Mutating a minibinder against Replication factor A protein 3

The target is Replication factor A protein 3 from Cafeteria roenbergensis: MAASGASSGDAAMPAVPRVNGAMLAGHQGKLVTLVGKITSVSGSTLTLEASDSESVTVHLLSDSALASGERPTDFVEIIGMVAEDGSVREQLAAFLPTGGTPFDLATYNEVVCLAADKFAPLFRD

The starting binder is: MSKKEEEEKILEELRKELKEVIEDLKKIEEMSDESSEDLLEALIKLLKKANKYISRAIRFAKTFNDEEIYDLFYVFFQLYMQAMKTFLEIMKKQ

Co-folded model of the target and the binder:
Amino acid sequence: MAASGASSGDAAMPAVPRVNGAMLAGHQGKLVTLVGKITSVSGSTLTLEASDSESVTVHLLSDSALASGERPTDFVEIIGMVAEDGSVREQLAAFLPTGGTPFDLATYNEVVCLAADKFAPLFRD
Amino acid sequence: MSKKEEEEKILEELRKELKEVIEDLKKIEEMSDESSEDLLEALIKLLKKANKYISRAIRFAKTFNDEEIYDLFYVFFQLYMQAMKTFLEIMKKQ
């Protein structure tokens, strides 16, 4: 009911498109979701191996979940803004627990590609 | 509403959303004899819904810094990957 307006969760928020590294150039100035493997961390900068193996520079927030002292896995999800230089500026991030097996980036990438090309009309809102 | 009350409401909503995704995935598994087109459309609808719930879960997990919300995010993501794998299996049968 509209009267309660109590849904603080904003269920109407649009889904942020899931992309791989090669797709970033087409999304400059837009929010994207990247999944990948951390390859290095230096200060507030993180290097991510995206699902297509492309290397992506991510600029972390000062309060990033990825900047904590604990690092339970190398696999992460990042929602961020694509900059003109191809880097991504974190808005939100989380570690992806793998349950003892490596995260299947190859499967993830295949679906990302299909959703962006062959099945794009069905994935579009 | 206190922050603790707001968090508990959000947890309840996320648990309900998780149950919905689980039930949707079970229904899709029961459609194994349906046409590939119908299965793919159902899976795409599920992927879009689950993606929205994943986005909600990760935002709330950070806001409340609550392990239970992170656990819900992880389960949503596992189900999302299961749906992705099923989608690819159907695609490769065509």

All structures and binding effects below are computed predictions, not measurements.

1. The binder takes K to A at position 9, F to I at 60, K to F at 85 and L to F at 88. This is predicted to be strongly deleterious, so the start remains the running best. Binder L88 had rested against target T107, E110 and V111, where a rigid ring may fit poorly, but the variant has no reliable bound structure to check.

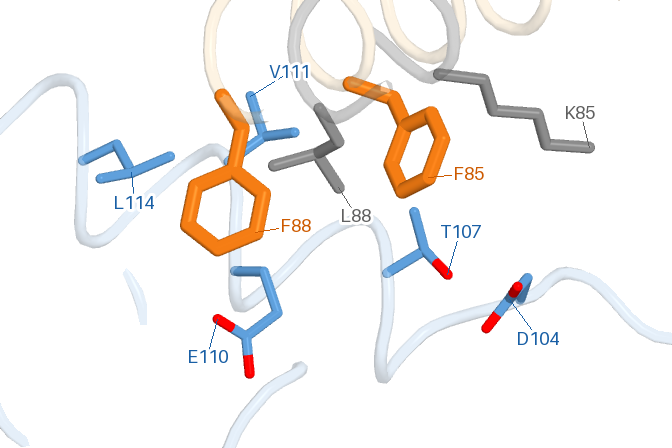
L to F at 88 and K to F at 85, with old side chains gray, new ones orange, and target D104, T107, E110 and V111 blue. Dashes in these pictures mark polar contacts in a single prediction; some don't hold up in repeat predictions, and the text doesn't count them.

2. The mutations are K to L at position 52, T to K at 63, F to H at 77 and Q to K at 78. The modelled interaction gets stronger, making this the running best. On helix 3, binder H77 gives up target V35 but stays against L96 and F103 and hydrogen bonds to target E77. A polar ring plausibly suits a greasy patch bordered by an acid, though binder L52 also gains contact with target A15 and may share the credit.

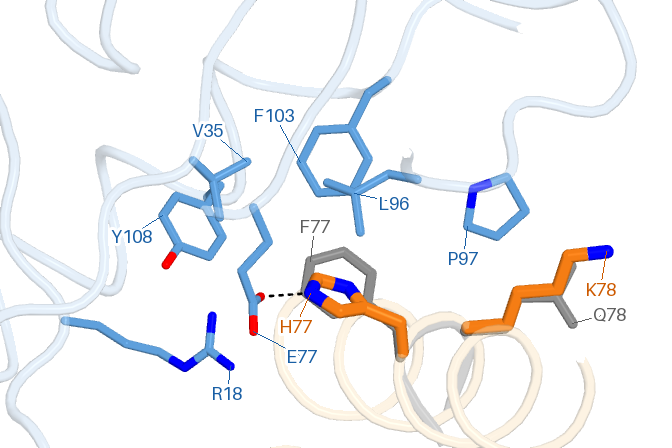
F to H at 77 and Q to K at 78, near target V35, E77, L96 and F103.

3. Next come L to A at position 47, H to N at 77, M to L at 81 and M to E at 91. The modelled interaction gets much weaker. Binder A47 no longer reaches target F123, N77 loses target E77 and F103, and L81 loses target T107 and Y108. A new salt bridge from binder E91 to target K118 apparently cannot repay so much lost packing.

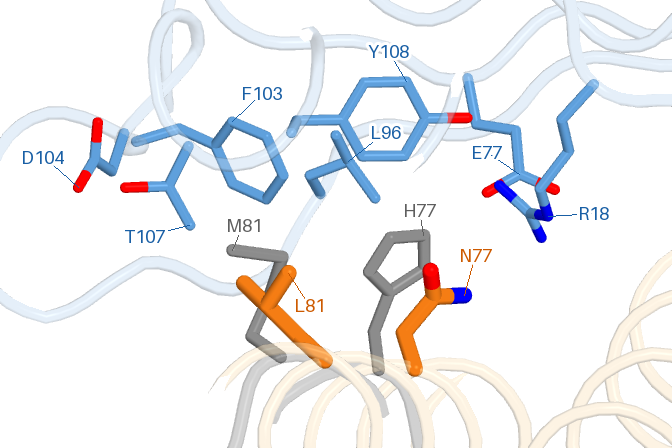
H to N at 77 and M to L at 81, with target E77, L96, F103 and Y108.

4. Combining K to E at position 48, R to T at 59, H to M at 77 and K to R at 78 is predicted to be highly deleterious. No dependable complex emerges. Binder K48 had hydrogen bonded to the backbone of target L122 and D125, which glutamate is ill suited to reproduce, and methionine cannot replace histidine's bond to target E77.

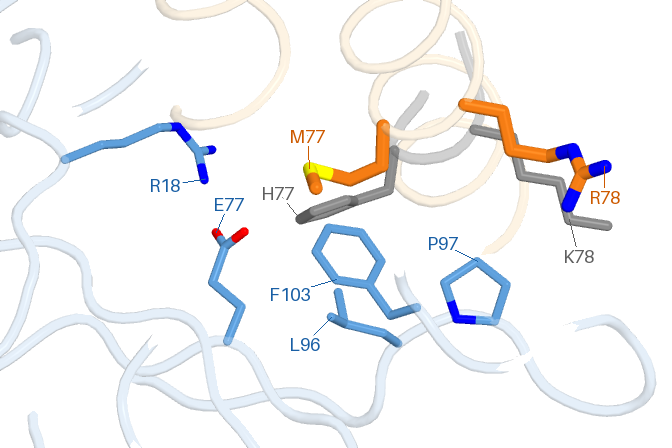
H to M at 77 and K to R at 78, beside target E77, L96 and F103.

5. This trial pairs I to E at position 58 with F to M at 87, and is predicted to be neutral. On helix 2, binder E58 gains a hydrogen bond to the backbone of target A94 but approaches the like charge of target E77, so the effects may cancel. Binder M87 still covers target L114 and F119. Neither mutation is kept.

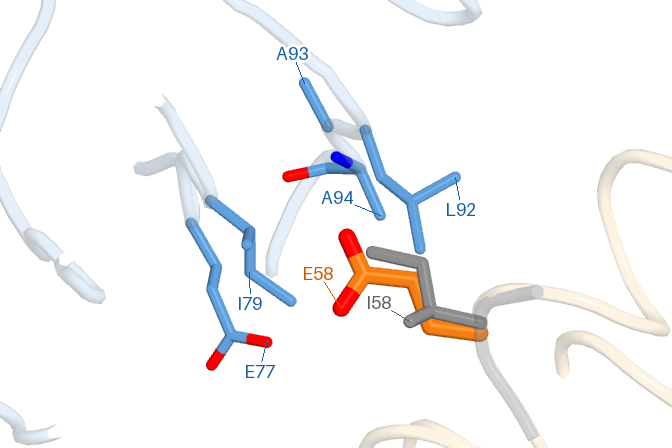
I to E at 58, among target E77, L92, A93 and A94.

6. With L to F at position 47, K to R at 48, I to W at 58 and M to K at 81, the modelled interaction gets far weaker. The binder cannot be placed reliably, so any explanation is tentative. Tryptophan may crowd the target strand at L92 to A94, while lysine brings a charge to where methionine lay against target F103 and Y108.

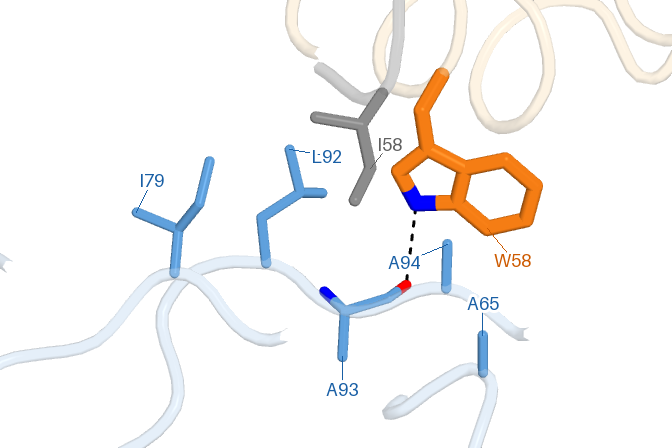
I to W at 58, with target I79, L92, A93 and A94.

7. The binder receives I to Y at position 58, K to R at 62, Y to R at 80 and L to Q at 88. The set is predicted to be strongly deleterious, leaving no trustworthy binding mode. Binder Y80 had leaned on target R18, so arginine there could cause repulsion. Bulk at 58 is another suspect.

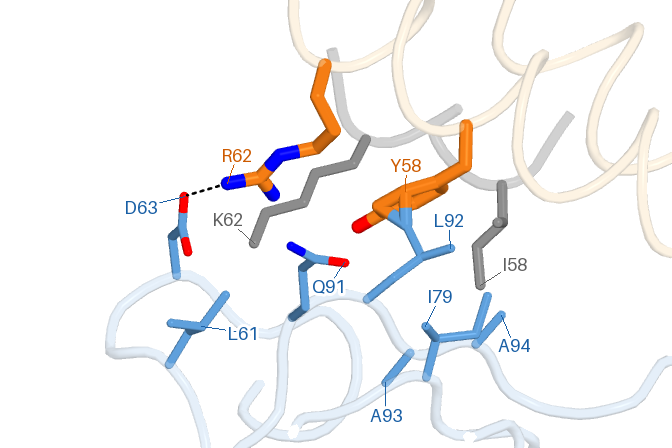
I to Y at 58 and K to R at 62, near target D63, L92 and A94.

8. Changing I to L at position 58 and Y to G at 74 is predicted to be neutral, and the running best stands. Binder L58 keeps target L92 and A93, while G74 only grazes target P97. The tyrosine's packing against that proline therefore seems dispensable.

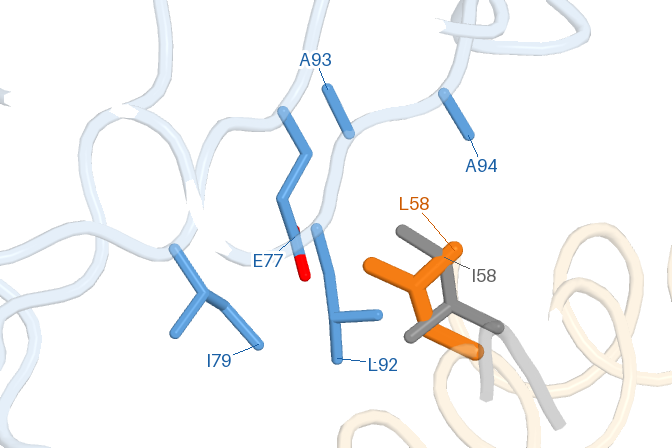
I to L at 58, beside target L92, A93 and A94.

9. Here the mutations are H to V at position 77 and K to Y at 78. The modelled interaction is about unchanged, and neither is kept. Valine cannot hydrogen bond to target E77 and loses F103, but both new side chains meet target P97, which may compensate.

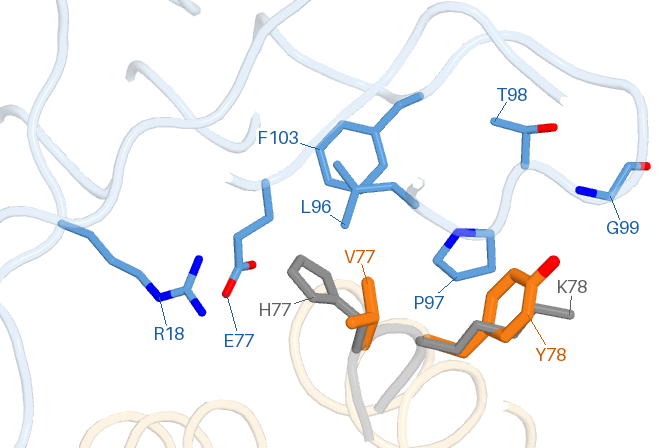
H to V at 77 and K to Y at 78, with target E77, L96, P97 and F103.

10. This trial makes I to V at position 44, Y to F at 74, M to L at 81 and K to Q at 92. The modelled interaction gets weaker. The shorter binder V44 loses target F119, and L81 again holds target F103 without T107 or Y108. Methionine's long, flexible chain seems to span that patch better than branched leucine.

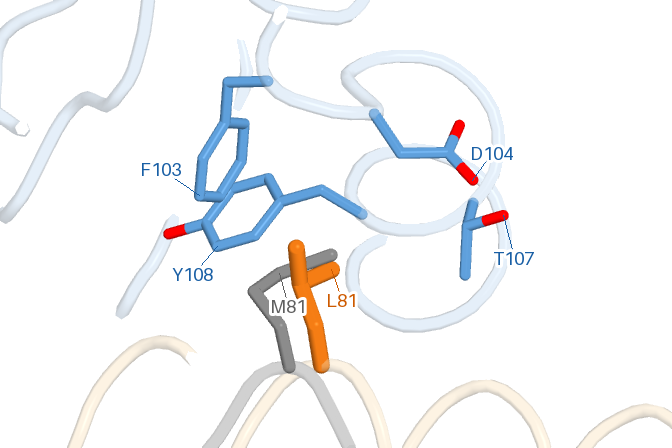
M to L at 81, near target F103, T107 and Y108.

11. Together, K to I at position 48, L to Q at 52, I to E at 54 and L to R at 88 are predicted to be highly deleterious. The variant's placement is uncertain. Isoleucine cannot make the hydrogen bonds that binder K48 offered the target backbone, and binder E54 could put an acid near target E77.

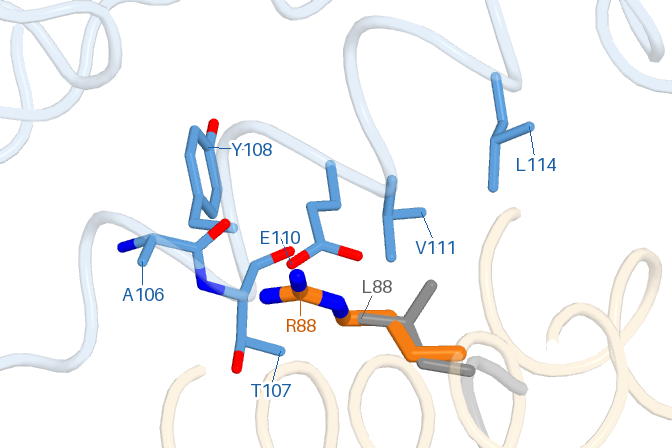
L to R at 88, laid onto the earlier design's pose, with target T107, E110 and V111.

12. The pair F to Y at position 73 and L to K at 88 is predicted to be neutral and is not carried forward. Binder Y73 adds a hydrogen bond to target E77. Binder K88 trades packing on target V111 for a hydrogen bond to T107 and a salt bridge with E110. The added polar contacts may merely offset lost nonpolar contact.

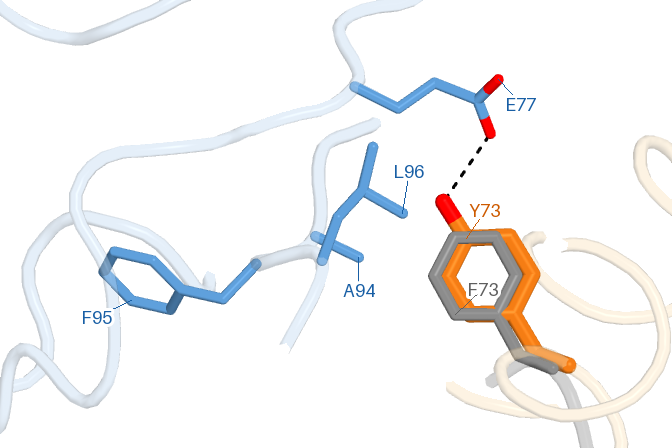
F to Y at 73, among target E77, A94 and L96.

13. With N to S at position 51 and M to I at 91, the modelled interaction gets stronger, and this becomes the running best. Binder S51 keeps the hydrogen bond to target R18, and I91 keeps target F119 while leaving K118. These reduced contacts do not explain the gain. Changes elsewhere may: binder Y80 now hydrogen bonds to target R18, and binder F60 meets target D10.

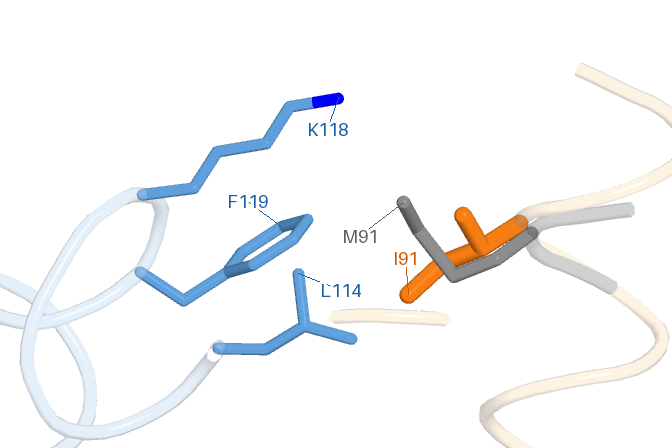
M to I at 91, beside target L114, K118 and F119.

14. Next are F to W at position 73 and L to N at 88, a pair predicted to be strongly deleterious. Binder W73 spreads over more of the target, yet N88 loses target T107 and V111, and binder Y80 loses its bond to target R18. The large ring may shift the binder, or the short polar residue may leave the target helix poorly covered.

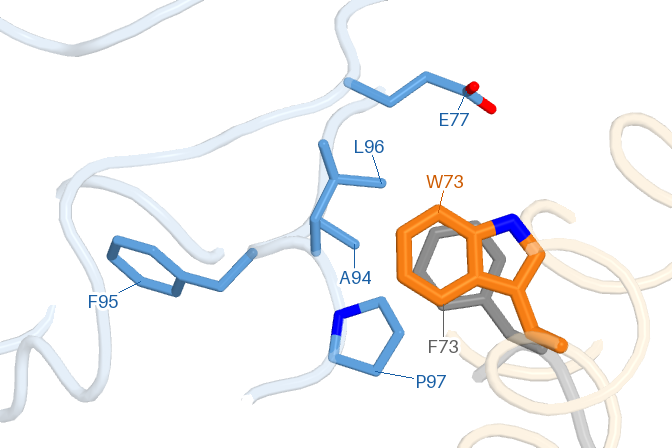
F to W at 73, with target E77, A94, F95, L96 and P97.

15. After F to L at position 87 and L to A at 88, the modelled interaction gets much weaker. Binder L87 keeps target V111 but loses L114 and F119, while A88 only brushes target T107 and E110. Both residues remain hydrophobic, so the likely problem is too little side chain to fill the space.

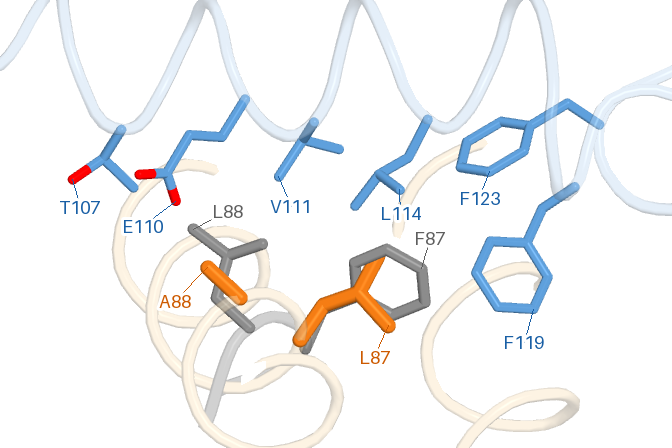
F to L at 87 and L to A at 88, near target T107, V111, L114 and F119.

16. The binder takes I to K at position 10, I to M at 44, R to E at 59 and Y to E at 80. This is predicted to be highly deleterious, with no credible docked arrangement. Binder R59 had formed a salt bridge with target D10, which charge reversal could turn into repulsion. Binder I10 had no steady contact with the target, but lysine there might disturb the fold.

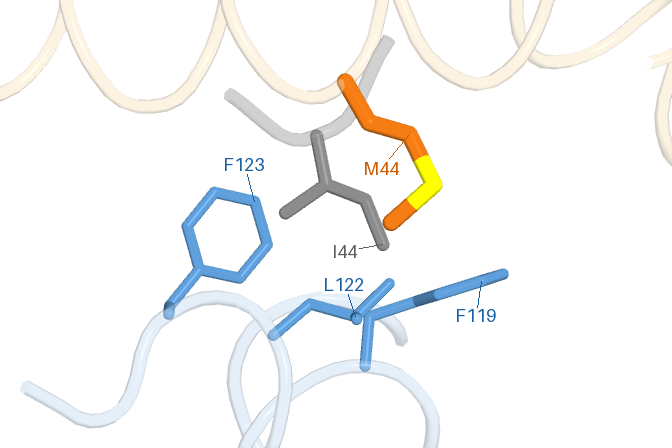
I to M at 44, beside target F119, L122 and F123.

17. The combination of S to D at position 51, I to L at 58, F to N at 60 and K to R at 92 is predicted to be neutral, so the running best stays. Binder D51 and R92 form salt bridges with target R18 and E110 respectively, while N60 largely lets go of target D10. Such bridges may yield little because charged groups must shed water to pair.

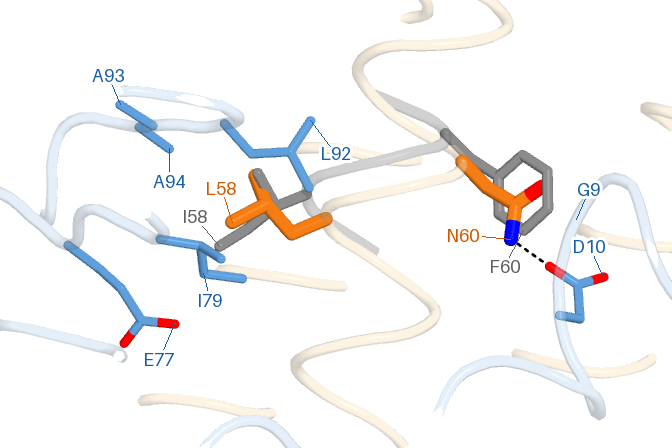
I to L at 58 and F to N at 60, with target D10, I79 and L92.

18. The mutations are I to L at position 58, Y to G at 74, Y to L at 80 and I to Y at 91. They are predicted to be beneficial and join the running best. Binder Y91 covers target L114 and K118 as well as F119, whereas L80 gives up the bond to target R18. Binder Y70 also gains a hydrogen bond to the backbone of target F95. The mutations at 58 and 74 were neutral together in trial 8, which hints at 80 or 91, although the background differs.

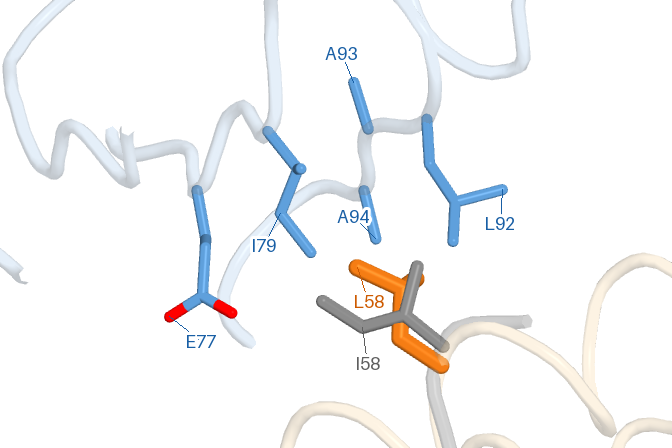
I to L at 58, near target E77, I79 and L92.

19. This trial combines L to V at position 40, I to Y at 44, L to F at 58 and M to Q at 84. The modelled interaction gets far weaker. Binder Y44 touches target A115 instead of F119, L122 and F123, and binder L47 loses F123 too. Since binder F58 and Q84 keep or extend their contacts, disruption of this hydrophobic cluster is the likeliest cause.

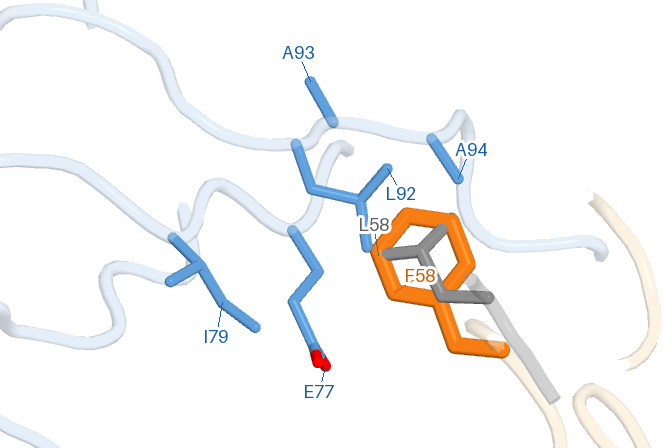
L to F at 58, among target L92, A93 and A94.

The overall best comes from trial 18, building on trials 2 and 13, and its predicted interaction is far stronger than the start's: MSKKEEEEKILEELRKELKEVIEDLKKIEEMSDESSEDLLEALIKLLKKASLYISRALRFAKKFNDEEIYDLFGVFHKLLMQAMKTFLEIYKKQ

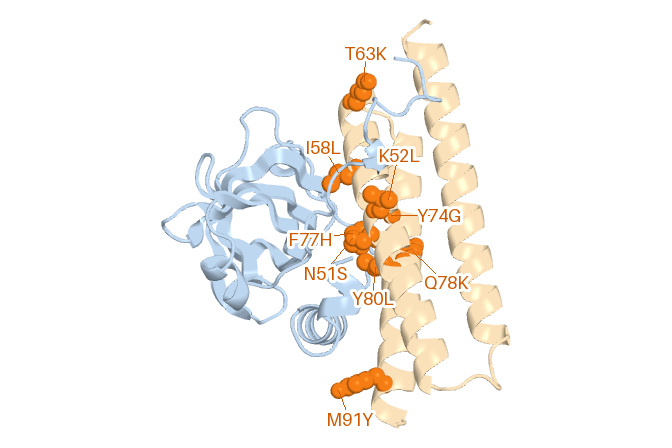
The whole final complex, with the target pale blue, the binder pale orange and side chains that differ from the start as orange spheres.

The predictions favor a binder that covers the target's hydrophobic helical surface with well-fitted side chains. Binder I44 and L47 serve the cluster around target F123, F87 and Y91 meet target F119, and M81, M84 and L88 cover the stretch from target F103 to V111. Methionine at 87 and lysine at 88 appear tolerable. Along the target strand beginning at L92, the models favor leucine or isoleucine at binder position 58 and phenylalanine or tyrosine at 73.

Around this packing, the favored design supplies polar partners: binder K48 and Y70 for the target backbone, S51 for target R18 and H77 for target E77. Binder R56, K62 and K92 pair with target D10, D63 and E110, although adding salt bridges brings no dependable predicted gain.

Because the mutations come in groups, the warnings are inferences. The predictions argue against aromatic residues at binder position 58, replacing I44, K48 or M81, putting a charge at 80, and shrinking 87 and 88 together.